# Nanobody variants against 7,8-dihydroneopterin aldolase

The target is 7,8-dihydroneopterin aldolase from Chloroflexota, an enzyme of folate biosynthesis.

Target sequence: MKDKINIKNLVVYGVIGINSWERETKQKIEIDLEIESDLSKAMISDDINDTVNYRTISKNIIQHVENSEYYLVEKLAKNLLEICFKEDPNCNSVKITIRKPGAVRFAESVGVTIMRKKNEK

The site considered here spans helical residues between I48 and E87, the strand from M115 to E120, and loop residues P89 and K121. The binder is a 124-residue nanobody, numbered sequentially rather than by an antibody scheme.

Starting sequence: EVQLVESGGGVVQPGGSLRLSCAASGFTDSFGFMYWYRQAAGIERELIASISSSGSANTADSVKGRFTISRDNSENTMYLQMNSLRAEDTGLYYCVKRGLIPDSGTSFTAVDHWGQGTLVTVSS

In silico complex, binder last:
């Protein structure tokens, strides 16, 4: 069992989808992150450098999504996972859920959940 | 192909200043932690400073207050402003940027990309 940091329901507006109207209009995108990290050092040191900086990760995700034009939520999810691993060395595993609310009639939302681990080389 | 090219090194007297630059090319975006490492002769590489793409920076205690790291994402360039230089700051200064390559399966491999280094010599 591993310690986790959570970012729940990060809301961003961005371009997503294959339909012509989706290419011209920003849509609401809801994002959950579960980030596995070893928090034992930070519990002692009280030093931001020993843990995951969720503010920095959130800022990077918001900026990326606002300036992006992905067709598929799967591709968006993969690239957001990459951003987490690139921007914070303390991310060991990340699970991301992306939701498009209202994208399918009668569904609250549709989306994707993807998880990836990081190996060090 | 990714490349990191450092510049700005040289010879300076104690108490002087230098500004190092690192130009990054071949990366698909501006994300990724960037670092300055230095290596003096006979010593292992030392992490001097790091900076996120959003500008969150950290500097080693040995240079705190004297060195300032900064980053310009629009130019894909990182800087190290070095003030109040001392003889012990002499060394080869490397620019490093964090990257990822996908593994087969469900993981990524973190890979750090290194420049060739720029020499800083502090001598009277």
């Amino acid at each position: 069992m591993k310690d986790k940091i959570n970012i729940k329901n990060l809301v961003v507006y961005g371009v997503i989808g294959i339909n012509s109207w989706e290419r011209e209009t920003k849509q609401k995108i809801e994002i959950d992150l579960e980030i596995e990290s070893d928090l034992s050092k930070a519990m002692i040191s009280d030093d931001i450098n020993d843990t995951v900086n969720y503010r920095t990760i959130s800022k990077n995700i918001i900026q990326h999504v606002e300036n992006s034009e992905y067709y598929l939520v799967e591709k968006l999810a993969k690239n957001l996972l990459e951003i987490c691993f690139k921007e914070d060395p303390n991310c060991n595993s990340v699970k991301i859920t992306i939701r498009k609310p209202g994208a399918v009639r009668f569904a609250e939302s549709v989306g994707v959940t993807i998880m990836r681990k990081k190996n060090e080389k | 192909e990714v490349q990191l090219v450092e510049s700005g090194g040289g010879v300076v007297q104690p108490g002087g200043s230098l500004r190092l630059s690192c130009a990054a090319s071949g990366f698909t975006d501006s994300f990724g932690f960037m670092y300055w490492y230095r290596q003096a002769a006979g010593i292992e590489r030392e992490l001097i400073a790091s900076i996120s793409s959003s500008g969150s920076a950290n500097t080693a205690d040995s240079v705190k207050g004297r060195f300032t790291i900064s980053r310009d994402n629009s130019e894909n360039t990182m800087y190290l402003q070095m003030n109040s230089l001392r003889a012990e700051d002499t060394g080869l200064y490397y620019c490093v940027k964090r990257g990822l390559i996908p593994d087969s399966g469900t993981s990524f491999t973190a890979v750090d990309h290194w420049g060739q280094g720029t020499l800083v010599t502090v001598s009277s």

All structures and binding effects described here are computed, not measured. The starting design has no reliably predicted position on the target.

## 1. D103→G + A110→L

Predicted affinity for the D103→G + A110→L variant goes down. The binder's CDR3 loses a negative charge and gains a larger hydrophobic side chain. Neither design docks convincingly, so contacts cannot explain the decline, and both changes are dropped.

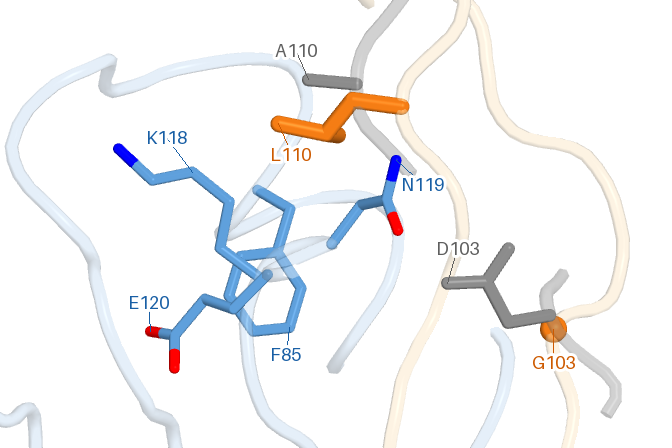
D103→G and A110→L, with old side chains in gray, new ones in orange, and target F85, K118, N119 and E120 in blue. Here and below, any dashes link polar atoms that lie close in one sampled model; some don't hold up in repeat predictions, and the text doesn't count them.

## 2. S54→N + F108→N

Bearing S54→N + F108→N, the binder is predicted to bind less strongly. Amides replace a hydroxyl in CDR2 and an aromatic ring in CDR3. Losing hydrophobic surface could matter, but there is no trustworthy complex to support that idea. The starting design stays.

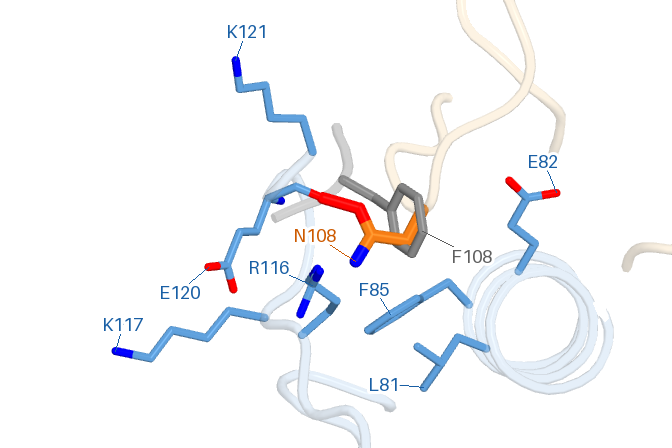
F108→N, shown with target L81, E82, F85, R116 and K117.

## 3. S52→K + T109→W

With S52→K + T109→W present, the binder's hold is expected to loosen. Two small polar residues give way to a long cation in CDR2 and a bulky ring in CDR3. Placement remains uncertain, leaving the cause open, and neither change is kept.

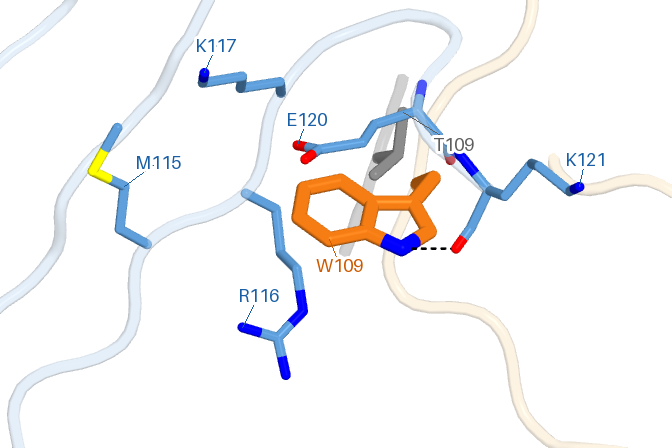
T109→W, with the old binder laid onto the new pose beside target M115, R116, K117, E120 and K121.

## 4. S53→K + R98→W

Should S53→K + R98→W be made, predicted recognition of the target deteriorates. CDR2 gains a positive charge while CDR3 trades one for an aromatic ring. Again there are no dependable contacts to interpret, and the start remains the best design so far.

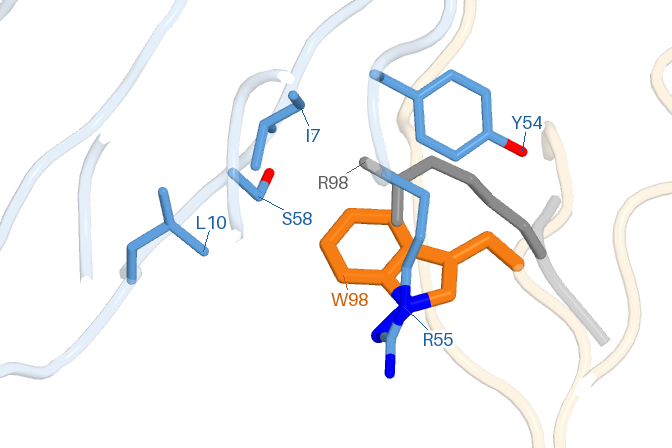
R98→W, with the old binder laid onto the new pose beside target I7, L10, Y54, R55 and S58.

## 5. A110→V

For A110→V, the computed verdict is beneficial. The binder now takes a well-defined position, in which V110 of CDR3 rests against target K118 and forms backbone-to-backbone hydrogen bonds with target N119 and K121.

This resembles pairing between β-strands. Valine branches at its β-carbon and favors an extended backbone more than alanine does, so it may prepare CDR3 to lie along the target's final strand. The change is carried forward.

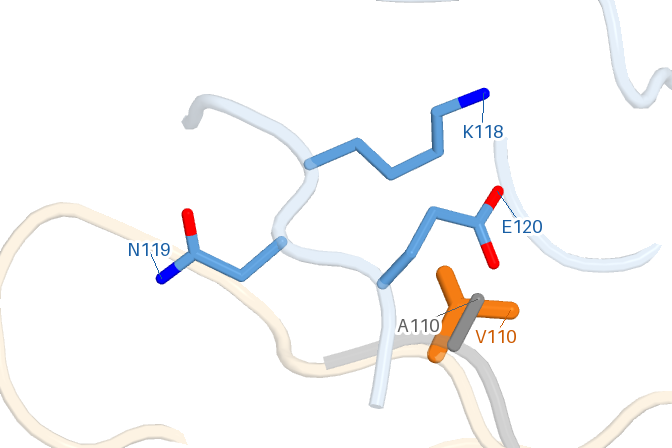
A110→V, shown with target K118, N119 and E120.

## 6. F31→T

The F31→T variant roughly keeps its predicted affinity. In CDR1, F31 lies against target N60, H64, I83, K86 and E87. Threonine gives up that packing but hydrogen-bonds to target K86, while binder S54 gains hydrogen bonds to target N60.

The new polar contacts plausibly offset the missing ring. With no clear gain, the best design so far retains F31.

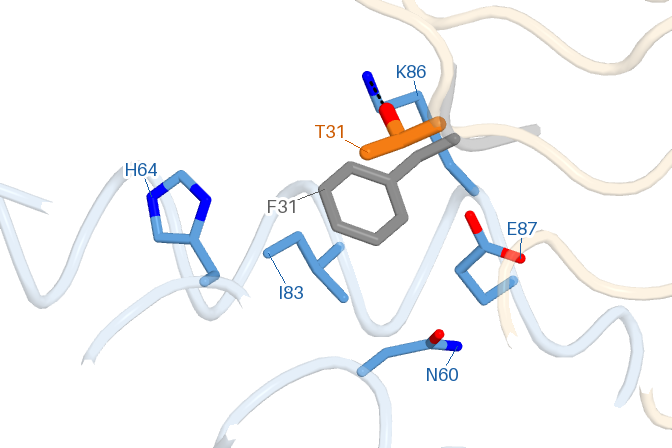
F31→T, shown with target N60, H64, I83, K86 and E87.

## 7. F31→D

Predicted affinity for the F31→D variant falls. The ring that lies across the target's helices is gone, and the binder no longer settles into a reliable position.

Since threonine is tolerated, losing the ring is unlikely to be the whole explanation. A carboxylate is costly to remove from water and may be repelled by target E87, despite neighboring K86. The change is dropped.

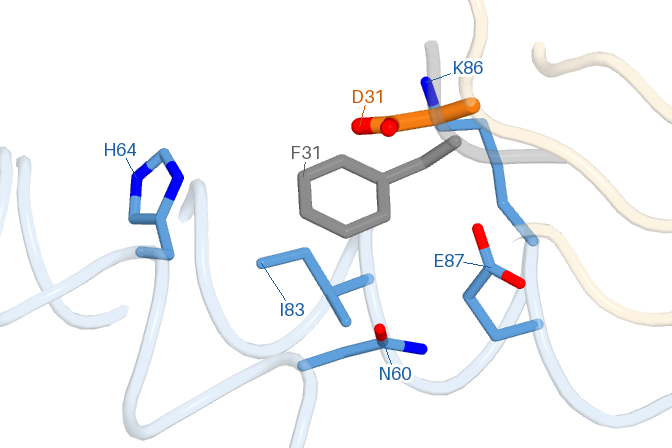
F31→D, shown with target N60, H64, I83, K86 and E87.

## 8. V110→L

Bearing V110→L, the binder is predicted to bind far less strongly. Valine contacts target K118 and pairs its backbone with target N119 and K121, whereas leucine yields no convincing complex.

Both side chains are hydrophobic, which points to shape. Leucine branches one carbon farther out and may fit poorly or support the extended backbone less well. V110 stays.

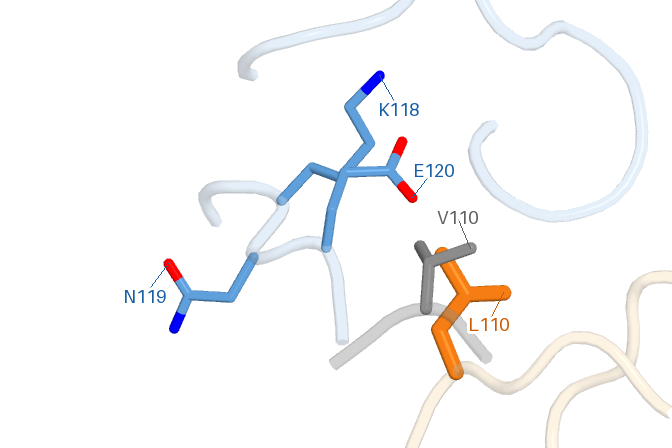
V110→L, with the variant laid onto the earlier design's pose beside target K118, N119 and E120.

## 9. S54→M + G105→P

With S54→M + G105→P present, the modelled hold on the target loosens. Binder S54 only grazes target T56, N60 and E87, while methionine settles against N60. Proline preserves the backbone hydrogen bond from binder position 105 to target R116, and binder L100 gains contact with target F85.

These contacts do not explain the loss. Proline may strain CDR3, or methionine may suit its polar surroundings poorly, but the two effects cannot be separated. Neither change is kept.

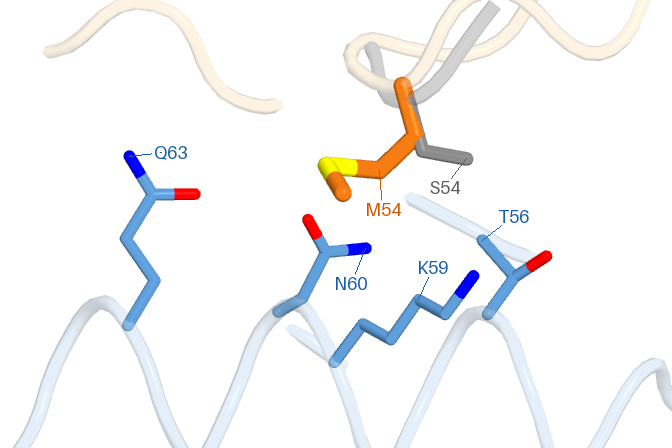
S54→M, shown with target T56, K59, N60 and Q63.

## 10. F31→Y + F33→K

When F31→Y + F33→K is made, predicted recognition improves greatly. Binder Y31 still lies against target H64 and I83 and adds a hydrogen bond to H64, though packing with N60, K86 and E87 is lost. Binder K33 retains the backbone bond to target K86 and contact with E87, but no longer touches P89. Binder S53 also gains a hydrogen bond to target N60.

Tyrosine's ring and hydroxyl seem suited to this partly polar patch, and lysine may complement acidic E87, although no salt bridge appears. The credit belongs to the pair, and both changes are carried forward.

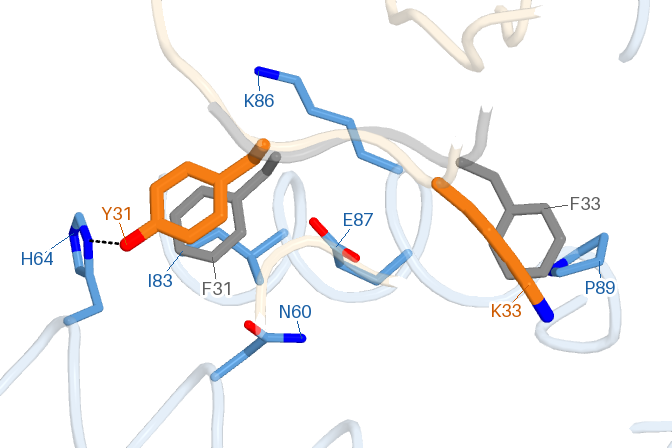
F31→Y and F33→K, shown with target N60, H64, I83, K86, E87 and P89.

## 11. Y31→L + S107→N

For Y31→L + S107→N, the computed verdict is strongly detrimental. Leucine makes no lasting contact where tyrosine engages target H64 and I83. Binder N107 stays against target K117 and bonds to its backbone, but loses serine's hydrogen bond to target N119.

Elsewhere, binder T106 loses its backbone pairing with target K117, and binder S53 its bond to target N60. New contacts from binder S54 to target K59 and N60 apparently fail to compensate. Either the lost CDR1 contacts or the disturbed strand could be responsible, and both changes are dropped.

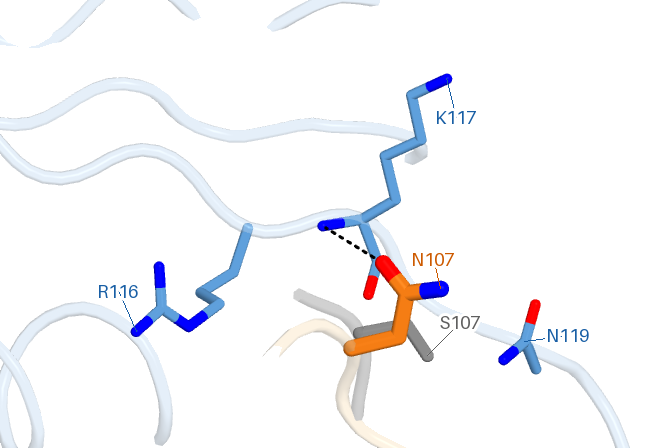
S107→N, shown with target R116, K117 and N119.

## 12. P102→A + T106→I

The P102→A + T106→I variant gains predicted affinity. Binder position 102 has no persistent target contact before or after, and position 106 keeps its backbone pairing with target K117.

The differences lie elsewhere. Binder D103 now leans on target K78, and binder S54 gains packing and a backbone hydrogen bond with target K59, while binder S107 loses its bond to target N119. Removing proline may relax the loop while isoleucine preserves β-branching, but neither effect is isolated. Both changes join the best design so far.

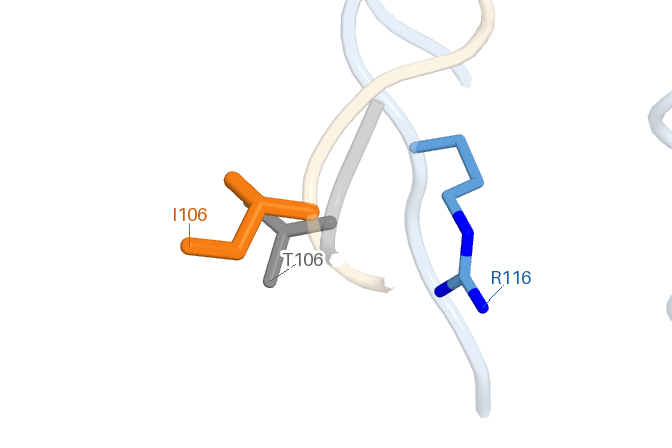
T106→I, shown with target R116.

## 13. V110→I

Predicted affinity for the V110→I variant stays about the same. Isoleucine keeps the contact with target K118 and the backbone bonds to N119 and K121, and touches target F85 in place of E120.

Isoleucine is as large as leucine but branches like valine, which supports the inference that β-branching matters here. The extra carbon brings no clear benefit, so V110 stays.

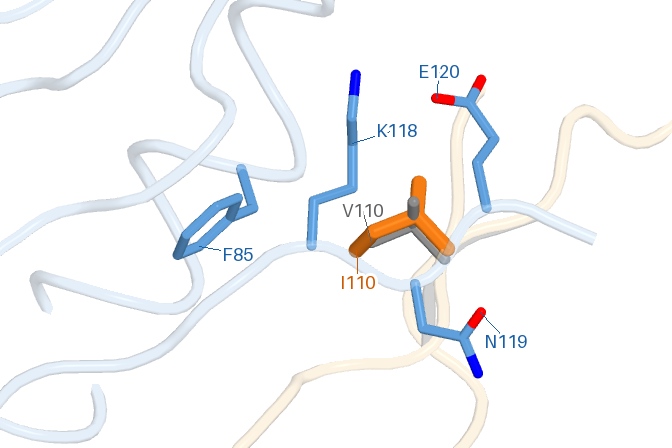
V110→I, shown with target F85, K118, N119 and E120.

## 14. R98→E + F108→R

Bearing R98→E + F108→R, the binder is predicted to bind much more weakly. Binder R98 forms a salt bridge with target E120, bonds to the backbone of F85 and lies against K86 and P89, despite the like charge of nearby K118. Binder F108 nestles among target K78, L81, E82, F85 and R116, pairing its backbone with K117 and N119.

The variant has no dependable placement. Glutamate would face the target's acidic E120, and arginine would enter a partly hydrophobic pocket edged with positive charges. Either could be damaging, and neither is kept.

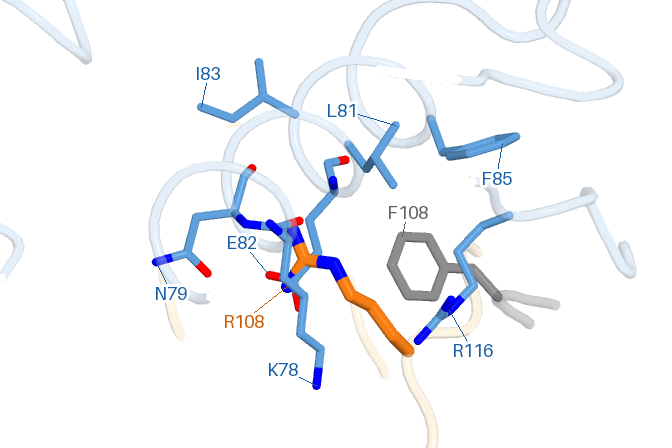
F108→R, with the variant laid onto the earlier design's pose beside target K78, L81, E82, F85 and R116.

## 15. F108→E

With F108→E present, the binder's hold is expected to loosen sharply. The ring's packing between the target's helix and strand is lost, and no reliable complex remains.

This single change shows that binder position 108 matters in its own right. Glutamate probably cannot replace a ring against target L81 and F85, and target E82 may repel it. F108 stays.

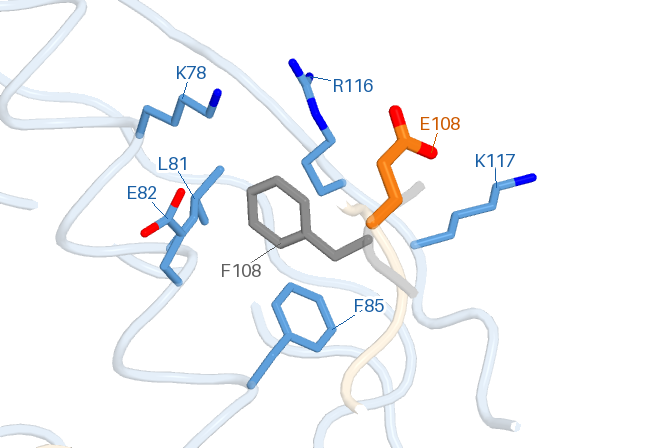
F108→E, with the variant laid onto the earlier design's pose beside target K78, L81, E82, F85, R116 and K117.

## The resulting design

The best design overall is variant 12, which carries F31→Y + F33→K + P102→A + T106→I + A110→V. Its predicted binding is far better than that of the start, and its interface is modelled with confidence.

Final sequence: EVQLVESGGGVVQPGGSLRLSCAASGFTDSYGKMYWYRQAAGIERELIASISSSGSANTADSVKGRFTISRDNSENTMYLQMNSLRAEDTGLYYCVKRGLIADSGISFTVVDHWGQGTLVTVSS

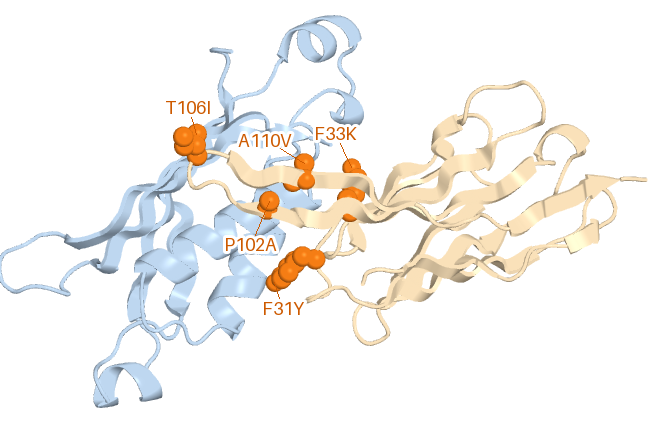
The final complex, with the target in pale blue, the binder in pale orange, and side chains that differ from the start as orange spheres.

## What this target wants from a binder

The predictions favor a CDR3 that pairs with the target's final strand, with binder positions 106, 108 and 110 bonding to the backbone of target K117, N119 and K121. They favor phenylalanine at 108, against target L81 and F85, and a β-branched hydrophobic residue, valine or isoleucine, at 110. Salt bridges link binder R98 to target E120, binder D103 to target K78 and R116, and binder D29 to target K86, though none is tested alone.

On the helices, the favored combination is binder Y31, against target H64 and I83, with binder K33 beside target E87. Small polar CDR2 residues add hydrogen bonds along the same surface.

The predictions argue against alanine or leucine at binder position 110, aspartate at 31, and replacing the ring at 108 with a charge. Leucine at 31, glutamate at 98 and proline at 105 also warrant caution, although each is seen only alongside another change.